# Side-chain edits in a minibinder against a carrot knottin-like protein

The target is the knottin scorpion toxin-like domain-containing protein of Daucus carota subsp. sativus.

Target sequence: MAKSLYFYLIVALLYFSGTMSEVDAQKRCIKTLDPNNCVLSSCKQTCFTQYKGNGVCIAKSGGQSYRCDCVYNCGEELSPL

Starting minibinder: SEFQAVVDILNANPDSEEVFLKVLYFLIEQIERSESNPDVLKGLKKMVSKLSKKQIEKIIKTFKKYLDPQQAKEYEEKLLALLN

Structure prediction before any mutation:
């Protein structure tokens, strides 16, 4: 049964080494940090600090203002622990 | 890989604004990651090399439509640099 452990290690490496689609294995979430205002440097820093994500200023309907959205990986909530 | 899945989605949905907006969020994340992770940079360059000129132009148009002008210019420049 030593081959069973070796087989599990190979399968685990295939799952975690990116042999599967990262889109399927990784959940991308978007959180609106400020729906009415976006200062790009502040949006980036808040998103990184709170979510380890990427802050982006997104144009709202009507094009008059921007919201601060935070794009982050919410699938890592399924930590390997 | 996730990069190949994005190529496939863009090929299957050539005119879907919703798909291009989702790809916008994906590209912002991966472009930023690629600045400190060479494996991400390599995968991102490969993905971009599989996209048609029309697809690249639509991605840039999506940046310009949804991002503030400074950020849109930044990501346009970073995207075009991947085509080297």
């Amino acid at each position: 049964m030593a081959k069973s452990l070796y087989f599990y290690l190979i399968v685990a490496l295939l799952y975690f080494s990116g042999t599967m689609s990262e889109v399927d294995a990784q959940k991308r979430c978007i959180k609106t940090l400020d729906p009415n205002n976006c200062v790009l440097s502040s949006c980036k820093q808040t998103c990184f600090t709170q979510y380890k994500g990427n802050g982006v200023c997104i144009a709202k309907s009507g094009g008059q203002s921007y919201r601060c959205d935070c794009v982050y990986n919410c699938g890592e909530e399924l930590s390997p622990l | 890989s996730e990069f190949q899945a994005v190529v496939d989605i863009l090929n299957a949905n050539p005119d879907s604004e919703e798909v291009f907006l989702k790809v916008l969020y994906f590209l912002i994340e991966q472009i930023e990651r690629s600045e400190s992770n060479p494996d991400v940079l390599k995968g991102l360059k490969k993905m971009v090399s599989k996209l048609s000129k029309k697809q690249i132009e639509k991605i840039i148009k999506t940046f310009k439509k949804y991002l503030d002008p400074q950020q849109a210019k930044e990501y346009e420049e970073k995207l075009l640099a991947l085509l080297n």

Every structure and effect on binding described here is a computed estimate, presumably reasonable but not measured.

## Ser1Thr

For Ser1Thr, the model expects binding to hold. The binder's first residue only grazes target Gly18 and Met20, and threonine makes no lasting contact in its place. There seems to be little to lose at this chain end, and the starting sequence remains the working design.

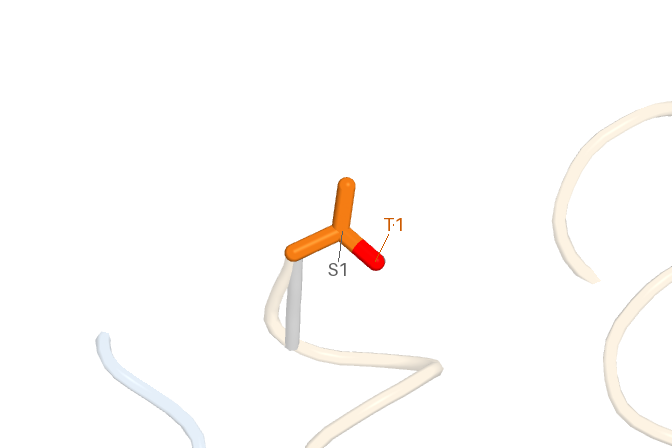
Ser1Thr, with the old side chain in gray and the new in orange; target residues, blue in other close-ups, are too distant to appear. In every panel, a dashed line is a polar contact in that particular model; the text goes by what most predictions agree on, which may be fewer bonds.

## Ser1Ala

Against the working design, Ser1Ala likely ties on binding. Alanine removes the hydroxyl, but its placement is too uncertain to assign contacts. Together with the threonine result, this suggests that serine contributes little here. Ser1 stays.

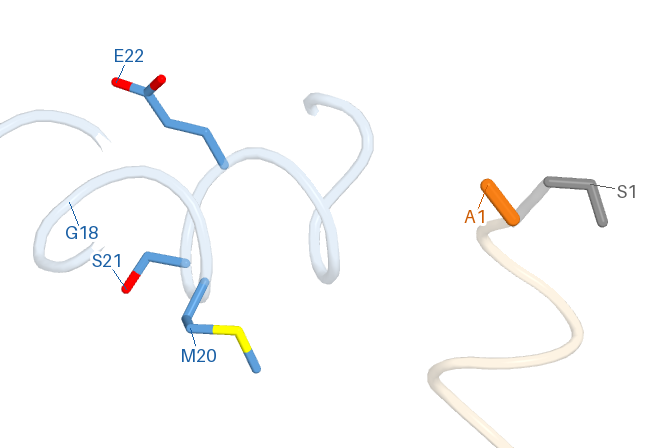
Ser1Ala, shown with target Gly18, Met20, Ser21 and Glu22.

## Glu29Tyr

In predicted binding, the Glu29Tyr mutant is improved. Glu29, on binder helix 2, lies against target Arg28 and forms a salt bridge with it. Tyrosine gives up the charge pair but still rests on Arg28, and also reaches target Val71, Tyr72 and Asn73. Broader coverage of the strand surface by the ring probably outweighs the lost bridge. The edit is carried forward.

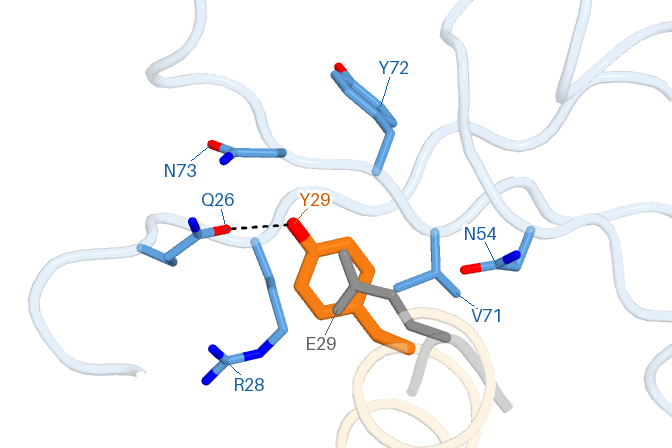
Glu29Tyr, shown with target Gln26, Arg28, Asn54, Val71, Tyr72 and Asn73.

## Ile28Thr

As a result of Ile28Thr, predicted affinity is neither gained nor lost. Isoleucine on binder helix 2 leans on target Val56, whereas threonine makes a backbone hydrogen bond to target Asn54. As the pose shifts, binder Tyr25 picks up Val56 and binder Tyr29 loses its packing against target Asn73. These exchanges appear to cancel, and the edit is not adopted.

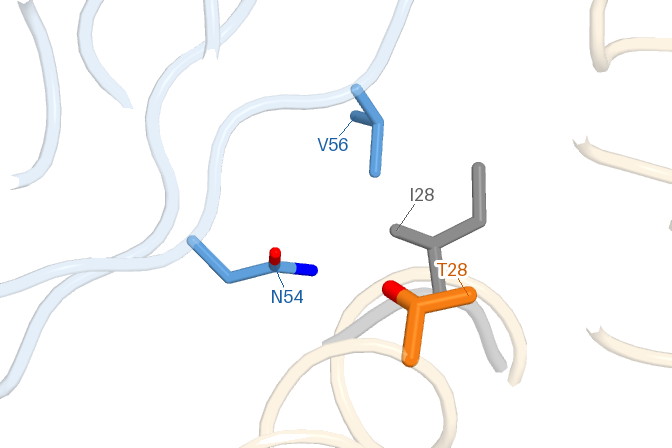
Ile28Thr beside target Asn54 and Val56.

## Glu32Gln

The model expects Glu32Gln to leave binding about where it is. At this helix 2 position, acid and amide both sit against target Asn54, so the contact seems not to depend on charge. The working design keeps Glu32.

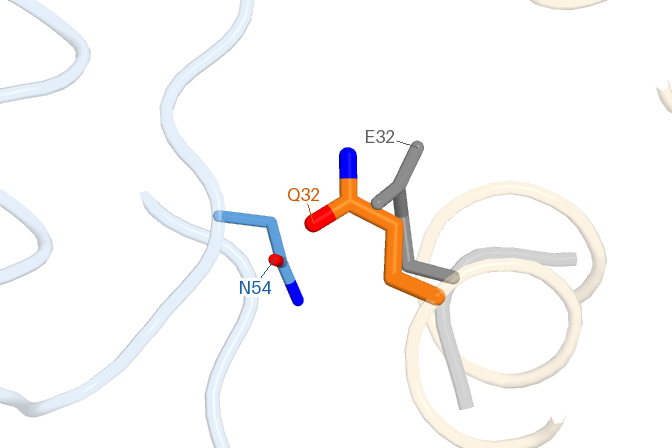
Glu32Gln beside target Asn54.

## Asp68Tyr

Asp68Tyr likely beats the working design on binding. Aspartate, in the loop before binder helix 5, touches only target Tyr66. In a shifted pose, tyrosine keeps that contact, adds target Leu40 and Cys57, and forms a backbone-to-backbone hydrogen bond with Cys57. The larger, uncharged side chain may suit this rather nonpolar patch and help seat the loop along the target strand. The edit is kept.

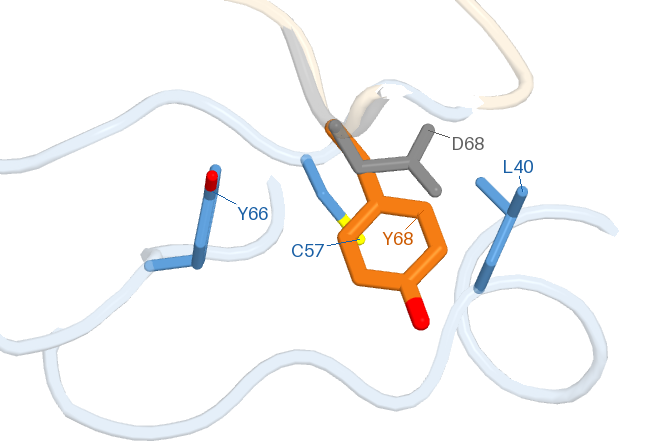
Asp68Tyr with target Leu40, Cys57 and Tyr66, the old binder overlaid on the new pose.

## Phe26Glu

Modelled binding is improved in the Phe26Glu mutant. Phenylalanine on binder helix 2 rests against target Arg28. Glutamate instead forms a salt bridge with that arginine and touches target Leu13, though it also approaches the like charge of target Asp24. Charge pairing is a plausible source of the gain, but the binder adopts a different pose, so the cause may not be purely local. Glu26 joins the working design.

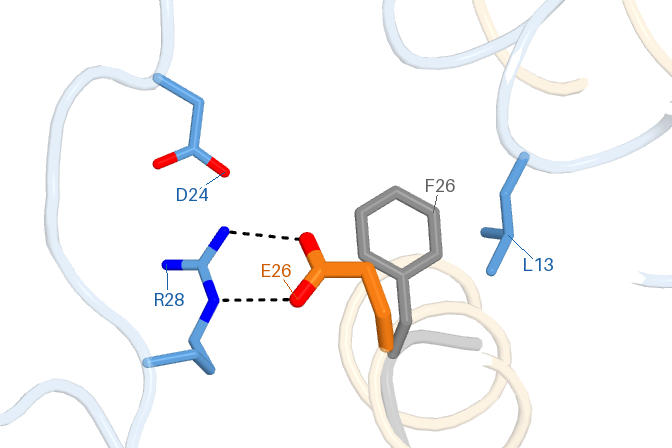
Phe26Glu with target Leu13, Asp24 and Arg28, the old binder overlaid on the new pose.

## Ile28Thr alongside Glu26 and Tyr68

With Ile28Thr in this background, predicted affinity is gained. Threonine gives up isoleucine's packing on target Val56 and only skims that residue and target Asn54. The pose shifts, however: binder Glu2 bridges to target Arg28, binder Tyr25 hydrogen-bonds to target Arg67, and binder Leu67 settles on Val56. Binder Glu26 also escapes the repulsion of target Asp24. The costs are binder Leu21's contact with target Ile58 and binder Gln30's hydrogen bond to Asp24.

The smaller residue probably lets its neighbours seat better. Since the same edit ties earlier, its benefit appears to depend on one or both intervening edits. Thr28 is now carried forward.

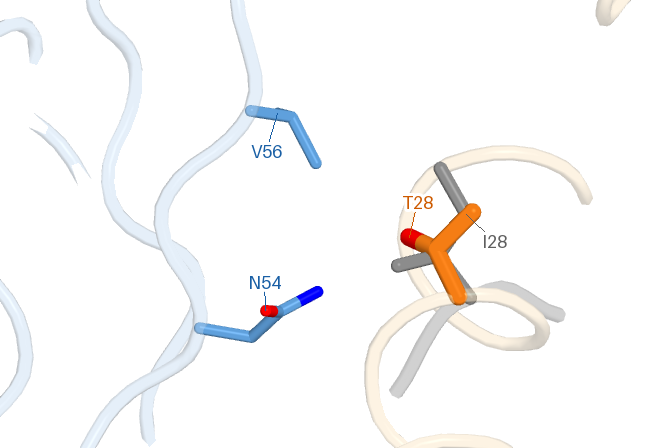
Ile28Thr in the updated binder, with target Asn54 and Val56.

## Glu2Ile

For Glu2Ile, the model expects binding to fall. Glu2, on binder helix 1, pairs with target Arg28, while isoleucine cannot and lies against target Met20 instead. The shifted pose brings binder Leu21 onto target Ile58 and binder Pro69 onto target Tyr66, but this packing apparently does not replace the salt bridge. Glu2 stays.

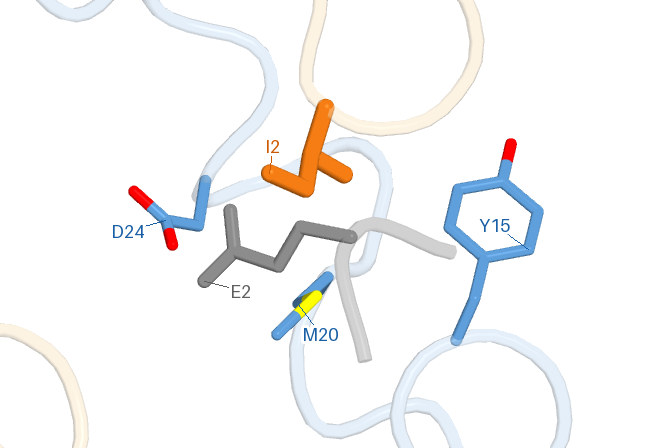
Glu2Ile with target Tyr15, Met20 and Asp24, the old binder overlaid on the new pose.

## Leu67Trp

Against the working design, Leu67Trp likely loses on binding by a wide margin. The binder's loop leucine rests on target Val56. Tryptophan touches both Val56 and target Ile58, but binder Tyr25 loses its own contact with Val56. The bulky indole may crowd a shared hydrophobic patch, although the contacts alone hardly explain so large a drop. Leu67 is retained.

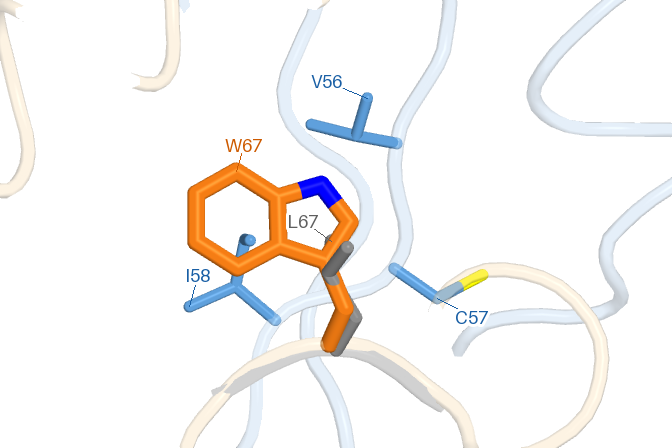
Leu67Trp, shown with target Val56, Cys57 and Ile58.

## Tyr25Val

In computed binding, the Tyr25Val mutant is impaired. From binder helix 2, Tyr25 spreads over target Ile30, Val56, Ile58, Asp69 and Val71 and hydrogen-bonds to target Arg67 and Asp69. Valine reaches only Ile30 and Val71, and is probably too short to cover this surface. The pose shifts, and binder Glu2 loses its salt bridge and binder Leu67 its packing. A new bridge from binder Glu74 to target Lys44 does not appear to compensate, and Tyr25 stays.

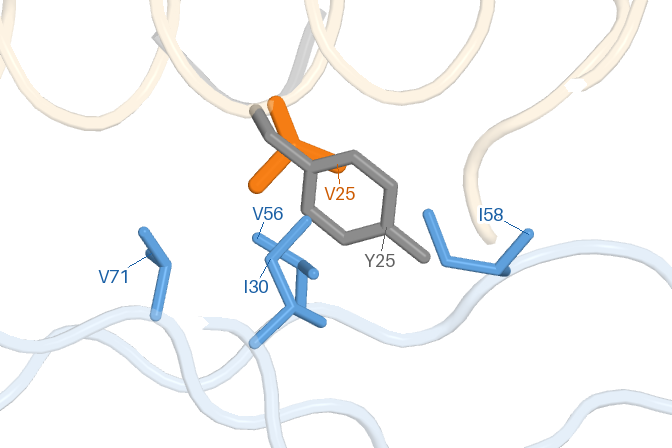
Tyr25Val with target Ile30, Val56, Ile58 and Val71, the old binder overlaid on the new pose.

## Leu24Phe

As a result of Leu24Phe, predicted affinity is lost. Leucine on binder helix 2 just brushes target Ile58, and phenylalanine engages it more fully. In the shifted pose, binder Met47 meets target Phe16 and binder Glu74 pairs with target Lys44, but the bridge from binder Glu2 to target Arg28 breaks. Accommodating the ring may cost a more valuable interaction than it adds. The edit is dropped.

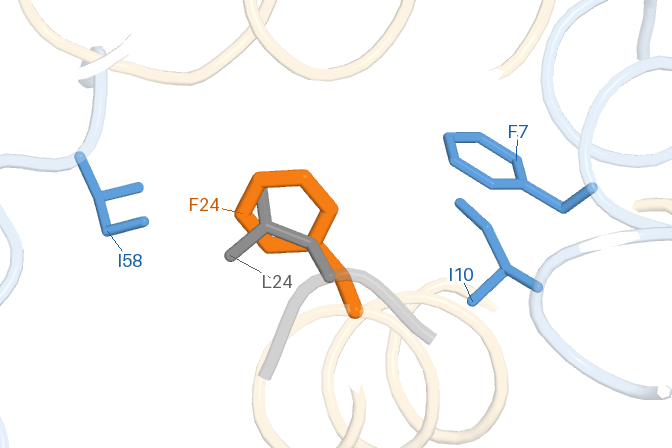
Leu24Phe with target Phe7, Ile10 and Ile58, the old binder overlaid on the new pose.

## Tyr25Gln

Binding is expected to fall with Tyr25Gln. Glutamine still touches target Ile30, Val56, Ile58 and Val71 and hydrogen-bonds to target Asp69, but the bond to target Arg67 is gone and the pose is different. A flexible amide is presumably a poorer cover for hydrophobic residues than a flat ring. Like valine, it offers only part of what tyrosine supplies, and it is not adopted.

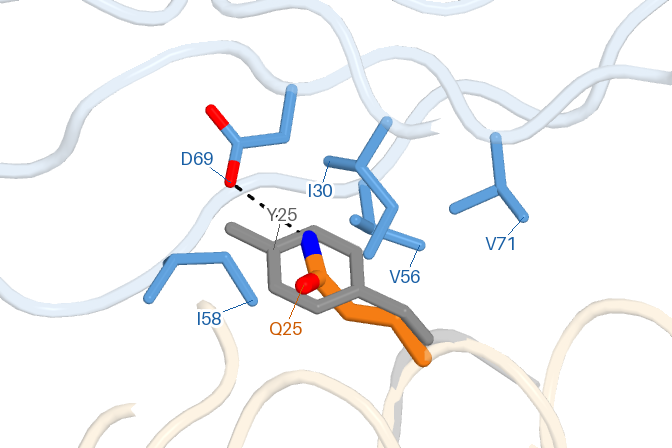
Tyr25Gln with target Ile30, Val56, Ile58, Asp69 and Val71, the old binder overlaid on the new pose.

## Gln71Met

Gln71Met likely ties with the working design on binding. Glutamine on binder helix 5 contacts target Leu40 and Val56 and hydrogen-bonds to the backbone of target Gly55 and Cys57. Methionine forfeits those bonds and lies against Val56 and Cys57. Meanwhile target Lys44 gains a salt bridge from binder Glu32 and a hydrogen bond from binder Tyr75, which may balance the loss. Gln71 stays.

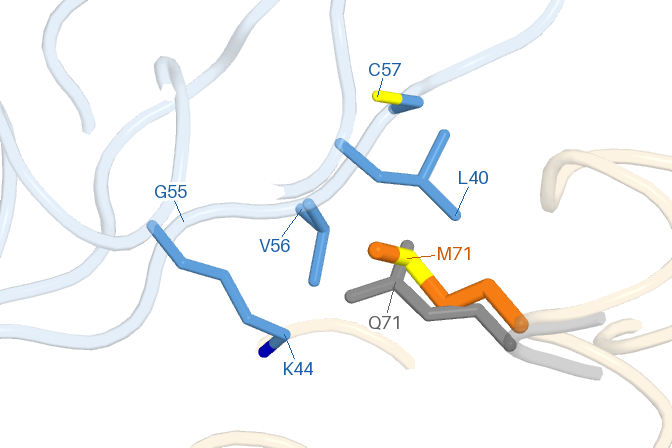
Gln71Met, shown with target Leu40, Lys44, Gly55, Val56 and Cys57.

## Glu26Gly

Predicted binding is impaired in the Glu26Gly mutant. The salt bridge to target Arg28 disappears, leaving only glancing contact with target Phe16 and Ser17. As the pose shifts, binder Val6 and Ile9 meet target Phe16 and Ala12, respectively, while binder Tyr29 loses its hydrogen bond to target Asn73. The missing charge pair is a likely cause, and glycine may also loosen helix 2. Glu26 is retained.

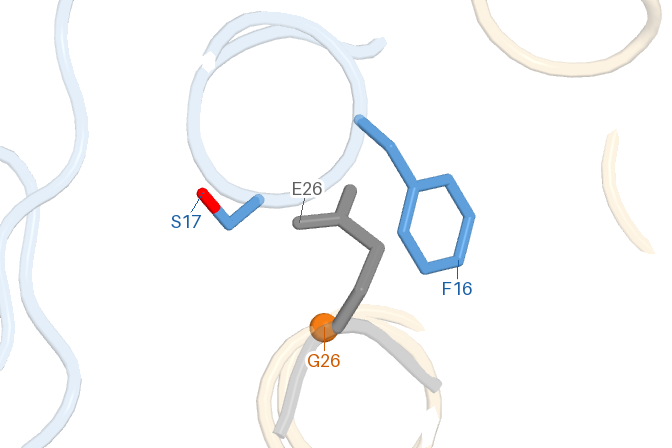
Glu26Gly with target Phe16 and Ser17, the old binder overlaid on the new pose.

## Pro69Met

With Pro69Met, modelled affinity is lost. At the start of binder helix 5, either residue scarcely reaches target Tyr66, so local contacts do not explain the result. The pose shifts, with binder Val6 meeting target Leu14, binder Leu21 meeting target Ile58, and binder Glu2 parting from target Arg28. Proline's rigidity may help shape the adjoining loop. Pro69 stays.

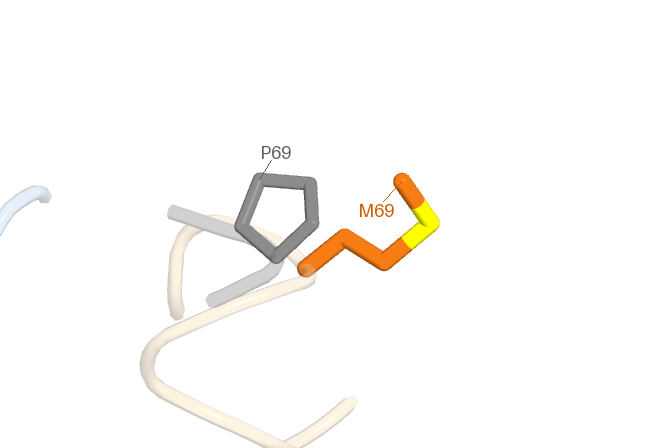
Pro69Met, with the old binder overlaid on the new pose and no target residue near enough to draw.

## Tyr75Leu

For Tyr75Leu, the model expects binding to fall steeply. Tyrosine on binder helix 5 hydrogen-bonds to target Asn54, whereas leucine has no hydroxyl and finds no stable partner. The shifted pose puts binder Tyr68 on target Leu40 and pairs binder Glu74 with target Lys44, but binder Glu2 loses its bridge and binder Leu67 leaves target Val56. Tyr75 may therefore help hold the wider interface in register. The edit is dropped.

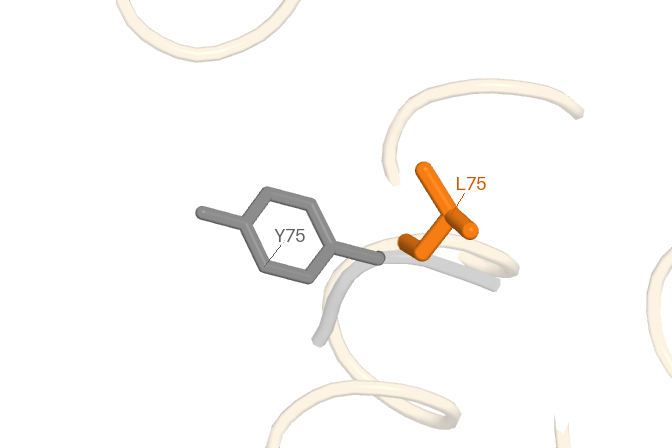
Tyr75Leu, with the old binder overlaid on the new pose and no target residue near enough to draw.

## Phe26Glu/Ile28Thr/Glu29Tyr/Asp68Tyr

The best design overall carries these four edits. It is predicted to bind far better than the start, and its interface is modelled with confidence.

Final sequence: SEFQAVVDILNANPDSEEVFLKVLYELTYQIERSESNPDVLKGLKKMVSKLSKKQIEKIIKTFKKYLYPQQAKEYEEKLLALLN

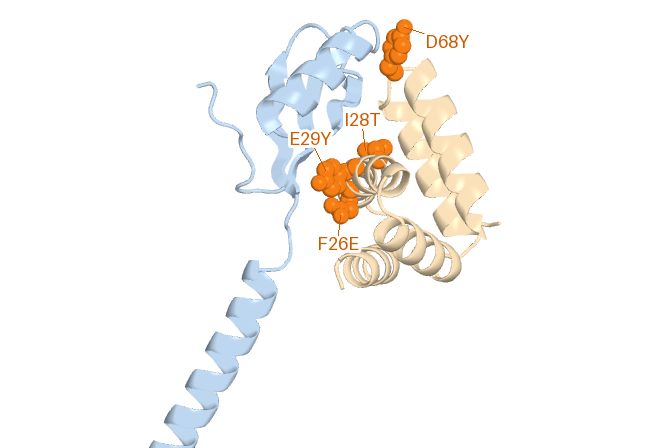
The final complex, with the target pale blue, the binder pale orange and side chains that differ from the start as orange spheres.

## What the target wants from a binder

The predictions favor aromatic coverage of the target's strands, combined with polar anchors. On binder helix 2, Tyr25 covers target Ile30, Val56, Ile58 and Val71 while bonding to target Arg67 and Asp69. Binder Tyr29 covers target Arg28 and Val71 and bonds to target Asn73. Acidic side chains at binder positions 2 and 26 complement the same Arg28, and a small threonine at binder position 28 helps in the presence of Glu26 and Tyr68.

Along the target strand from Asn54 to Ala59, the predictions favor backbone pairing through binder Tyr66 and Tyr68, a moderately sized hydrophobic residue at 67, proline at 69 and a hydrogen-bonding tyrosine at 75. Binder positions 1, 32 and 71 tolerate the substitutions tried.

They disfavor extra bulk at binder positions 24 and 67, replacement of Tyr25, Pro69 or Tyr75, and removal of either acid facing target Arg28. New contacts alone are a poor guide, because several mutants that add them lose established interactions and are predicted to bind less well.